# Nanobody variants against a Lachnospiraceae DUF5071 domain-containing protein

Target, a DUF5071 domain-containing protein from Lachnospiraceae: MLKDIFCMLDEDNDKKTQNKGIEMAKIIQDISPFLQPVEPQFNKNIWHNCAVIICNRSDKQLEAYLDRILEWLQDMNWPGAFLVSERLENFSGELLLPHFLKAIKICLDQADEAWLDNLSLLIKNKELSLMLDETLYKELKVRYNDCWTPKI

Starting nanobody, numbered sequentially along the chain: QVQLVESGGGLVQPGGSLRLSCAASGSIFGFNSMGWYRQAPGKQRELVAHIYGRGGIKYADSVKGRFTISRDNAKNTVYLQMNSLKPEDTAVYYCNEEPSLWELLLLLGGEPETSWGQGTQVTVSS

The predicted pose of the binder on its target:
């Protein structure tokens, strides 16, 4: 079943086939196979539709996978990354906060400026932003303005 | 060092109300996060209410709808309004202040320093 779903999710297929794969994935309880699958035969061609599948799940279903979901934002050119960021914009701030802080600490420890810039997208999450202190919020806001807002 | 002084505890009948205050003084890196915790005899200290630096609030399920946390930044004071008190709310109530999240993220190898008050007794009894 999972192999058949992955074959359908490939963006090289027509949209009817891709949508059938997404519909079939709704019955899969364990979502971990859809988190940026590293399958040589599919490459990244299934990642966008995997992100659609992930983003349709509830906060409760996704909570255990938040660290891996945040890793999807390491490169916003990765298929599905903006879908994931939009999904996290509406995530429970209480559930997201500890994982968000963990990802930021990894960025600081490893000097991963690109991932930190990308994580700044999540200041659009209103509940999360109210849970940050003013210093952390201002740091992320500067990055957000520099990276993600139109220059006028 | 931040100094925290709780007040407003006392003896009250079930269904009654109390307002706890926590006045903060001393050197701090802004007023980031403050919380109220409680410890009943023989039990672990548990979260009651928390107010984050930008105004987000979290309550324990057992107090939602009955307790309200608030903050007056001009007075460096956090309040806990406790309504509809029950005997199971009987405990010593502690205020705490957590260091800035930004400072915690930047610290390497250091222990975060959490400030606690001395506590104020709340007793709910017939």
């Amino acid at each position: 079943m999972l192999k058949d779903i992955f074959c359908m999710l490939d963006e090289d297929n027509d949209k009817k086939t891709q949508n059938k794969g997404i519909e079939m994935a709704k019955i899969i309880q364990d979502i971990s196979p859809f988190l940026q699958p590293v399958e040589p035969q599919f490459n990244k061609n299934i990642w966008h539709n995997c992100a659609v599948i992930i983003c349709n799940r509830s906060d409760k279903q996704l909570e255990a996978y938040l660290d891996r979901i945040l890793e999807w934002l390491q490169d916003m050119n990765w298929p599905g990354a903006f879908l994931v960021s939009e999904r996290l914009e509406n995530f429970s701030g209480e559930l997201l906060l500890p994982h968000f802080l963990k990802a930021i600490k990894i960025c600081l420890d490893q000097a991963d400026e690109a991932w930190l810039d990308n994580l700044s997208l999540l200041i659009k999450n209103k509940e999360l932003s109210l849970m940050l202190d003013e210093t952390l919020y201002k740091e992320l806001k500067v990055r957000y303005n520099d990276c993600w807002t139109p220059k006028i | 060092q931040v100094q925290l002084v709780e007040s407003g505890g006392g003896l009250v009948q079930p269904g009654g109300s109390l307002r706890l205050s926590c006045a903060a003084s001393g050197s701090i890196f802004g007023f980031n996060s403050m919380g109220w915790y409680r410890q009943a005899p023989g039990k672990q200290r548990e979260l009651v209410a928390h107010i984050y630096g930008r105004g987000g609030i979290k309550y324990a399920d057992s107090v939602k709808g009955r307790f309200t946390i608030s903050r007056d930044n001009a007075k460096n004071t956090v309040y806990l309004q406790m309504n509809s008190l029950k005997p199971e709310d009987t405990a010593v109530y502690y205020c705490n202040e957590e260091p800035s999240l930004w400072e915690l993220l930047l610290l390497l190898g250091g222990e975060p320093e959490t400030s606690w008050g001395q506590g104020t007794q709340v007793t709910v009894s017939s």

All structures and outcomes here came from computational prediction, and no affinity was measured.

## Glycine 55 to tryptophan and leucine 101 to phenylalanine

Mutating the nanobody's glycine 55 to tryptophan and leucine 101 to phenylalanine was predicted to be severely damaging, so the starting design remained the parent. Gly55, in CDR2, had only grazed target Leu130. The binder's Leu101, in CDR3, had packed against target Leu101, Leu132, Asp133 and Leu136, with a backbone hydrogen bond to Asp133. The variant could not be placed reliably, and neither mutation could be singled out.

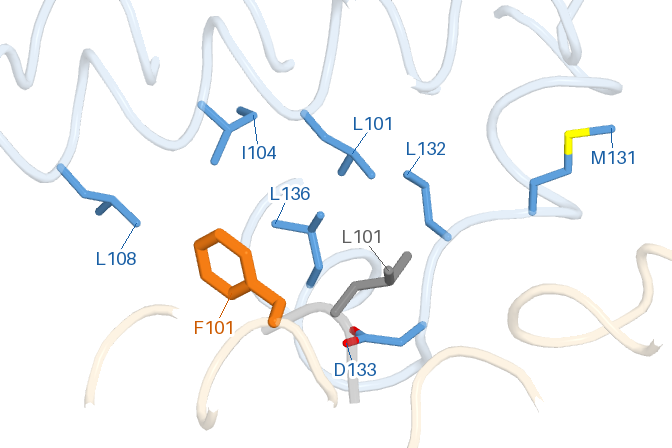
Leucine 101 to phenylalanine near target Leu101, Leu132, Asp133 and Leu136, with the old side chain gray, the new one orange and target residues blue. Throughout, dashed lines are the polar contacts of just the one model drawn; the text follows the consensus of the predictions, so the two can differ.

## Arginine 54 to serine and leucine 105 to glycine

Arginine 54 to serine with leucine 105 to glycine was predicted to be highly damaging and was discarded. In CDR2, Arg54 had formed a salt bridge with target Glu134, hydrogen-bonded to the Ser129 backbone and lain against Leu130, Leu132, Asp133 and Tyr137. In CDR3, Leu105 had covered target Leu101, Ile104, Lys105 and Leu136. No dependable pose emerged, plausibly because both a charged anchor and a hydrophobic one were removed.

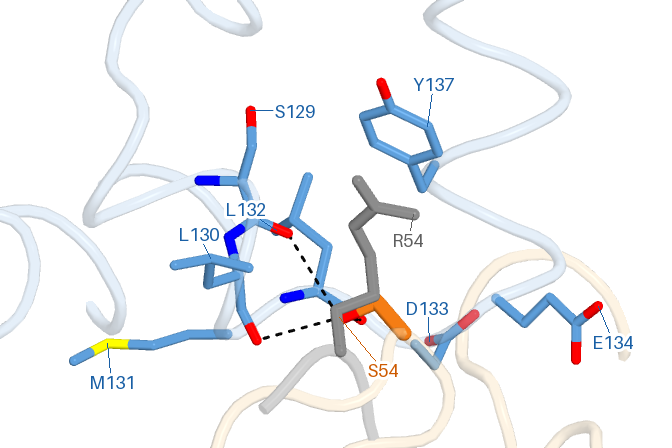
Arginine 54 to serine beside target Ser129, Leu130, Glu134 and Tyr137.

## Arginine 54 to serine and leucine 107 to glycine

Pairing arginine 54 to serine with leucine 107 to glycine was also predicted to be severely damaging, and the parent stayed. The binding mode was again uncertain. CDR3's Leu107 had only brushed target Lys105, making the loss of arginine's reach and charge the likelier cause, although glycine could also have loosened the loop.

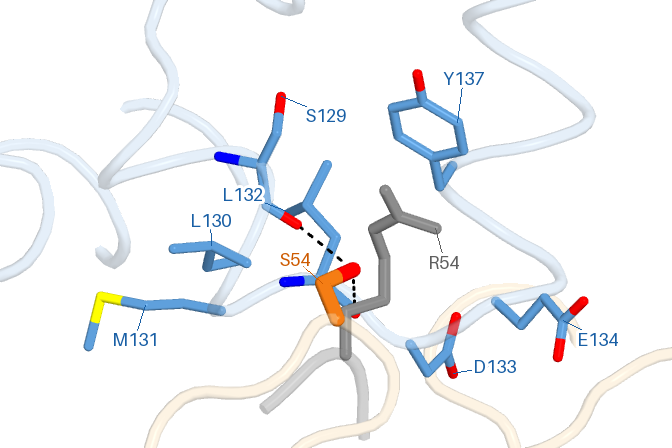
Arginine 54 to serine among target Leu132, Asp133, Glu134 and Tyr137.

## Glycine 55 to histidine and leucine 105 to tyrosine

The variant combining glycine 55 to histidine and leucine 105 to tyrosine was predicted to be very damaging and was dropped. It had no reliable pose. A ring may have crowded the backbone at position 55 near target Leu130, or tyrosine may have fitted poorly where Leu105 had met target Ile104 and Leu136.

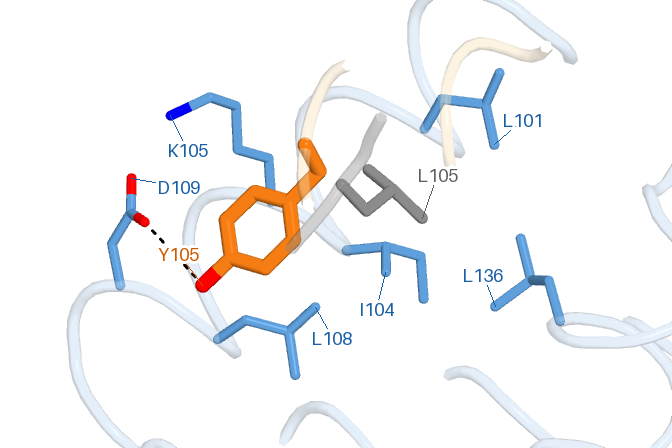
Leucine 105 to tyrosine near target Leu101, Ile104, Lys105 and Leu136.

## Arginine 54 to tyrosine

On its own, arginine 54 to tyrosine was predicted to be severely damaging, leaving the parent unchanged. The complex could not be modelled with confidence. Tyrosine offers bulk but cannot form a salt bridge with target Glu134. Together with the serine variants, this suggested that the site needed a long, flexible, positive side chain.

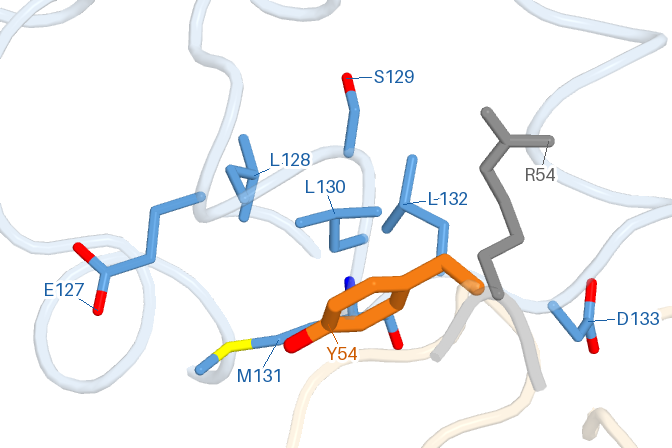
Arginine 54 to tyrosine, with the variant overlaid on the parent's pose, near target Ser129, Leu130, Leu132 and Asp133.

## Leucine 108 to phenylalanine

Leucine 108 to phenylalanine was predicted to be tolerated, with no clear gain, and was not kept. This CDR3 leucine had skimmed target Lys105 and Asp109, whereas phenylalanine made no consistent contact. Binder Tyr52 also lost its packing against target Leu97, apparently at little cost.

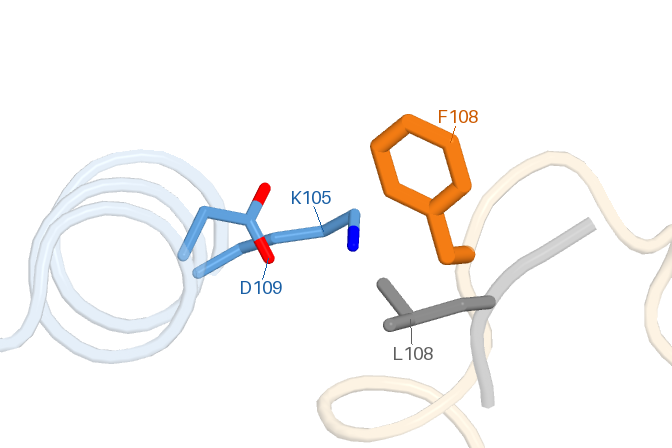
Leucine 108 to phenylalanine with target Lys105 and Asp109.

## Tyrosine 52 to phenylalanine and leucine 106 to phenylalanine

Changing both tyrosine 52 and leucine 106 to phenylalanine was predicted to be damaging, and the parent was retained. Tyr52, in CDR2, had rested on target Leu97 and Met131, while Leu106, in CDR3, had marginal contact with target Leu108. The variant's placement was uncertain. Since Tyr52 had shown no hydrogen bond to the target and its ring was preserved, the contacts did not explain the result.

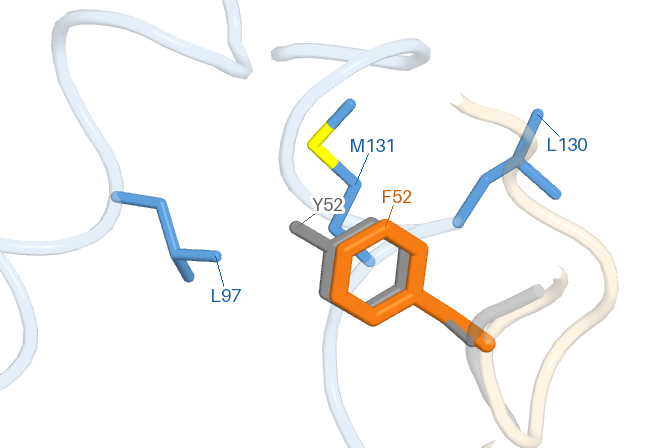
Tyrosine 52 to phenylalanine beside target Leu97, Leu130 and Met131.

## Tyrosine 52 to histidine and glycine 53 to arginine

Tyrosine 52 to histidine plus glycine 53 to arginine was predicted to be highly damaging and was set aside. No trustworthy pose was found. Histidine may have been too polar for target Leu97 and Met131, or arginine too large where Gly53 had lightly touched target Leu132.

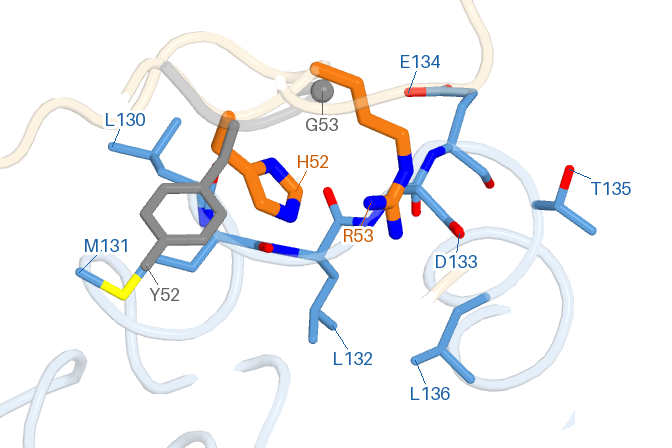
Tyrosine 52 to histidine and glycine 53 to arginine, overlaid on the parent's pose, near target Leu130 to Leu136.

## Glycine 56 to lysine and leucine 106 to threonine

Glycine 56 to lysine with leucine 106 to threonine was predicted to be advantageous, and this variant became the parent. Gly56, in CDR2, had offered only a backbone hydrogen bond to the backbone of target Leu130. Lysine kept it, packed against Glu127, Leu130 and Met131, and added a salt bridge to Glu127. Thr106, like the leucine, only grazed target Leu108, and binder Tyr52 lost contact with Leu97. The new contacts pointed to lysine as the source of the gain, though it was not tested alone.

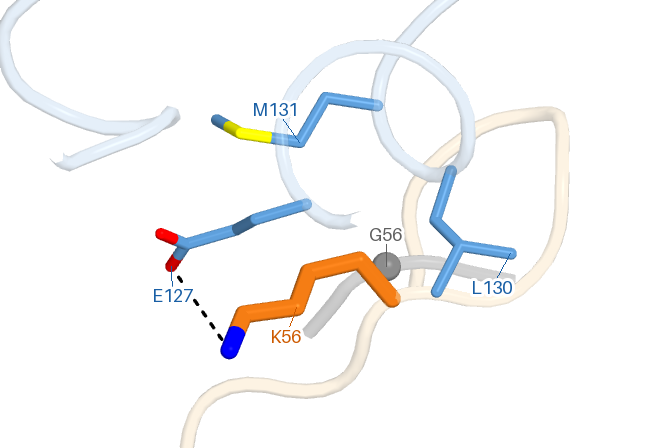
Glycine 56 to lysine with target Glu127, Leu130 and Met131.

## Leucine 101 to tyrosine

As a single mutation, leucine 101 to tyrosine was predicted to be advantageous and was carried forward. Tyrosine retained the backbone hydrogen bond to target Asp133 and the packing on target Leu101 and Leu132. It reached Leu97 while giving up packing on Asp133 and Leu136. Binder Arg54 and Ser100 gained packing against Glu134 and Asp133, respectively. The ring probably covered this leucine-rich surface better, which cast suspicion on Trp55 in the earlier phenylalanine variant, although tyrosine's hydroxyl might also have mattered.

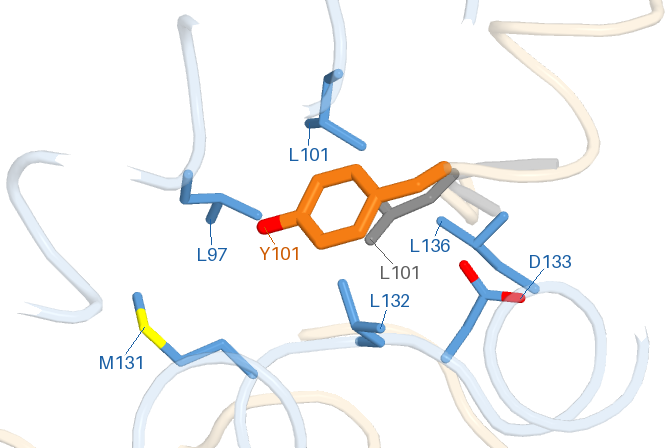
Leucine 101 to tyrosine among target Leu97, Leu101, Leu132 and Asp133.

## Serine 100 to threonine and tyrosine 101 to alanine

Serine 100 to threonine together with tyrosine 101 to alanine was predicted to be severely damaging, so the parent stood. Thr100 packed on target Asp133 as serine had. Ala101 kept the backbone hydrogen bond and touched target Leu101, but no longer reached Leu97 or Leu132. Lost hydrophobic coverage was the likely cause, though a contribution from threonine was not excluded.

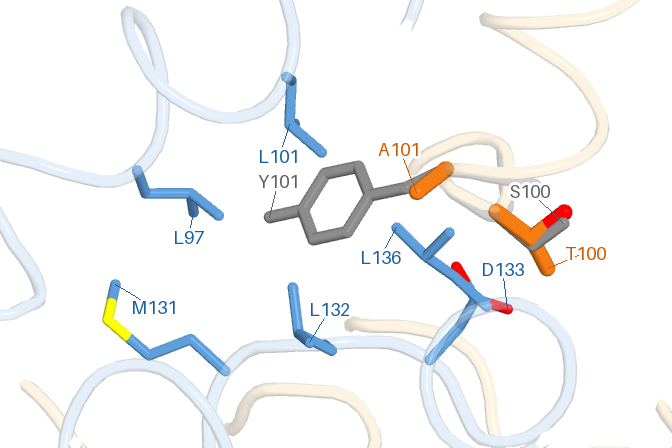
Serine 100 to threonine and tyrosine 101 to alanine near target Leu97, Leu101, Leu132 and Asp133.

## Lysine 56 to tyrosine and leucine 108 to proline

Introducing lysine 56 to tyrosine and leucine 108 to proline was predicted to be advantageous, and both passed into the new parent. Tyr56 gave up the salt bridge to target Glu127 but preserved the packing on Glu127, Leu130 and Met131 and the backbone bond to Leu130. It also packed against and hydrogen-bonded to Glu94. Broad coverage with a polar tip therefore seemed more useful here than charge. Binder position 108 had no steady contact before or after, but proline could have helped by restraining CDR3.

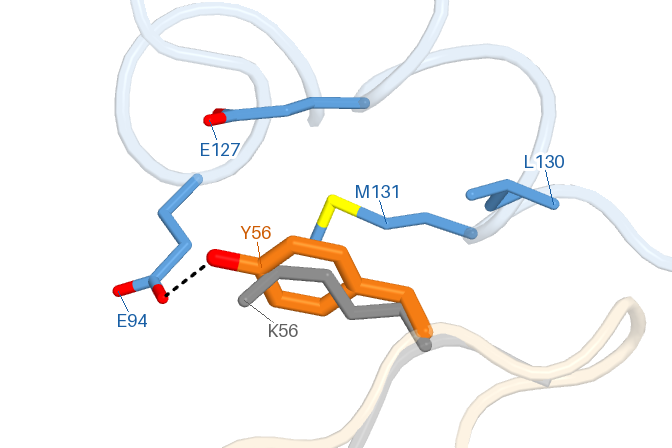
Lysine 56 to tyrosine with target Glu94, Glu127, Leu130 and Met131.

## Phenylalanine 31 to serine

Phenylalanine 31 to serine was predicted to be tolerated, without displacing the parent. The CDR1 ring had packed on target Glu134, whereas serine only brushed Asp133 and Glu134. That packing appeared dispensable, perhaps because an acidic side chain offers a ring little hydrophobic surface.

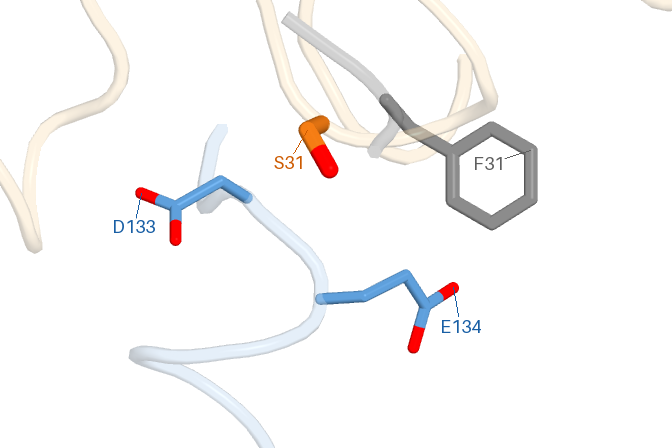
Phenylalanine 31 to serine beside target Asp133 and Glu134.

## Phenylalanine 29 to tyrosine

The prediction for phenylalanine 29 to tyrosine was neutral, and the mutation was not adopted. Neither residue at this CDR1 position contacted the target consistently, so the added hydroxyl presumably found no partner there.

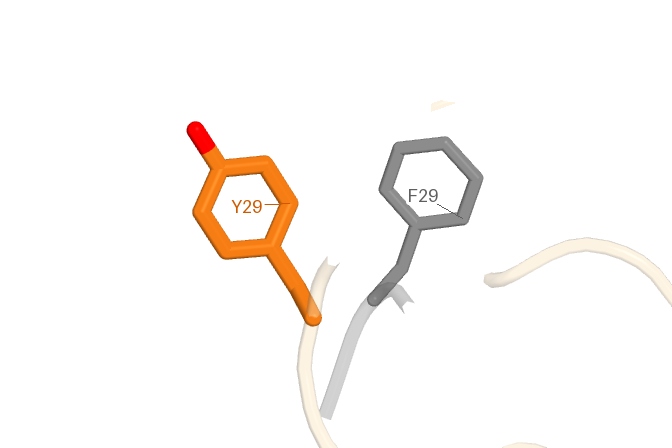
Phenylalanine 29 to tyrosine, with no target residue near enough to be drawn.

## Glycine 30 to lysine and phenylalanine 31 to serine

Glycine 30 to lysine combined with phenylalanine 31 to serine was predicted to be tolerated but no better, and the parent was kept. Position 30 made no persistent contact as either residue, and Ser31 lost the packing on target Glu134. CDR1 again appeared peripheral.

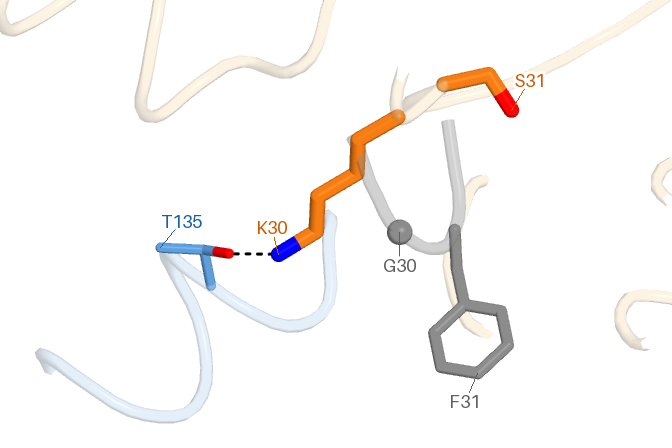
Glycine 30 to lysine and phenylalanine 31 to serine near target Thr135, with the parent overlaid on the variant's pose.

## The resulting design

The best design carried Tyr56, Tyr101, Thr106 and Pro108. It was predicted to be far better than the starting nanobody, and its interface was modelled with confidence.

Final sequence: QVQLVESGGGLVQPGGSLRLSCAASGSIFGFNSMGWYRQAPGKQRELVAHIYGRGYIKYADSVKGRFTISRDNAKNTVYLQMNSLKPEDTAVYYCNEEPSYWELLTLPGGEPETSWGQGTQVTVSS

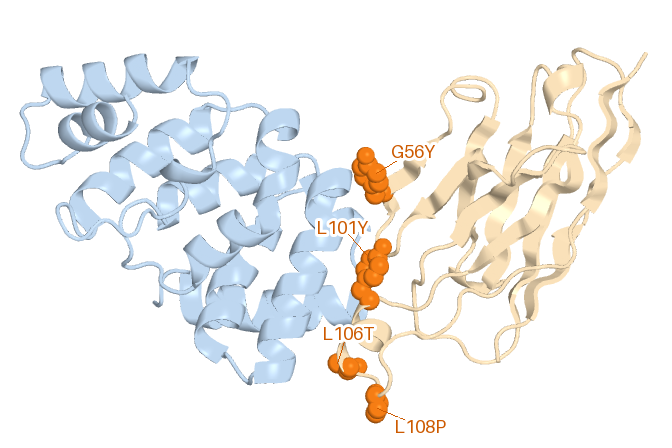
The final complex, with the target pale blue, the binder pale orange and side chains that differ from the start as orange spheres.

## What the predictions favored

The predictions favored a binder that gripped the target's Leu132–Asp133 loop and flanking helices with CDR2 and CDR3. In CDR2, they favored arginine at 54, paired with target Glu134, and a large side chain with a polar tip at 56, where tyrosine spanned target Glu94, Glu127, Leu130 and Met131. Binder Tyr52 rested on Met131, and backbone hydrogen bonds tied positions 54 to 56 to Leu130.

In CDR3, they favored tyrosine at 101 over target Leu97, Leu101 and Leu132, with leucine retained at 105 against target Leu101, Ile104, Lys105 and Leu136. Binder Trp102, which packed on Thr135, Leu136 and Glu139 and shared Tyr101's backbone bonding to Asp133, was never varied. Nor was binder Lys58, which formed a salt bridge with Glu94.

The clearest thing to avoid was replacing Arg54. Shrinking Tyr101, replacing Tyr52 or Leu105, and adding bulk at Gly53 or Gly55 were also disfavored, but only in paired mutations. The changes tried at binder positions 29 to 31 offered no predicted benefit.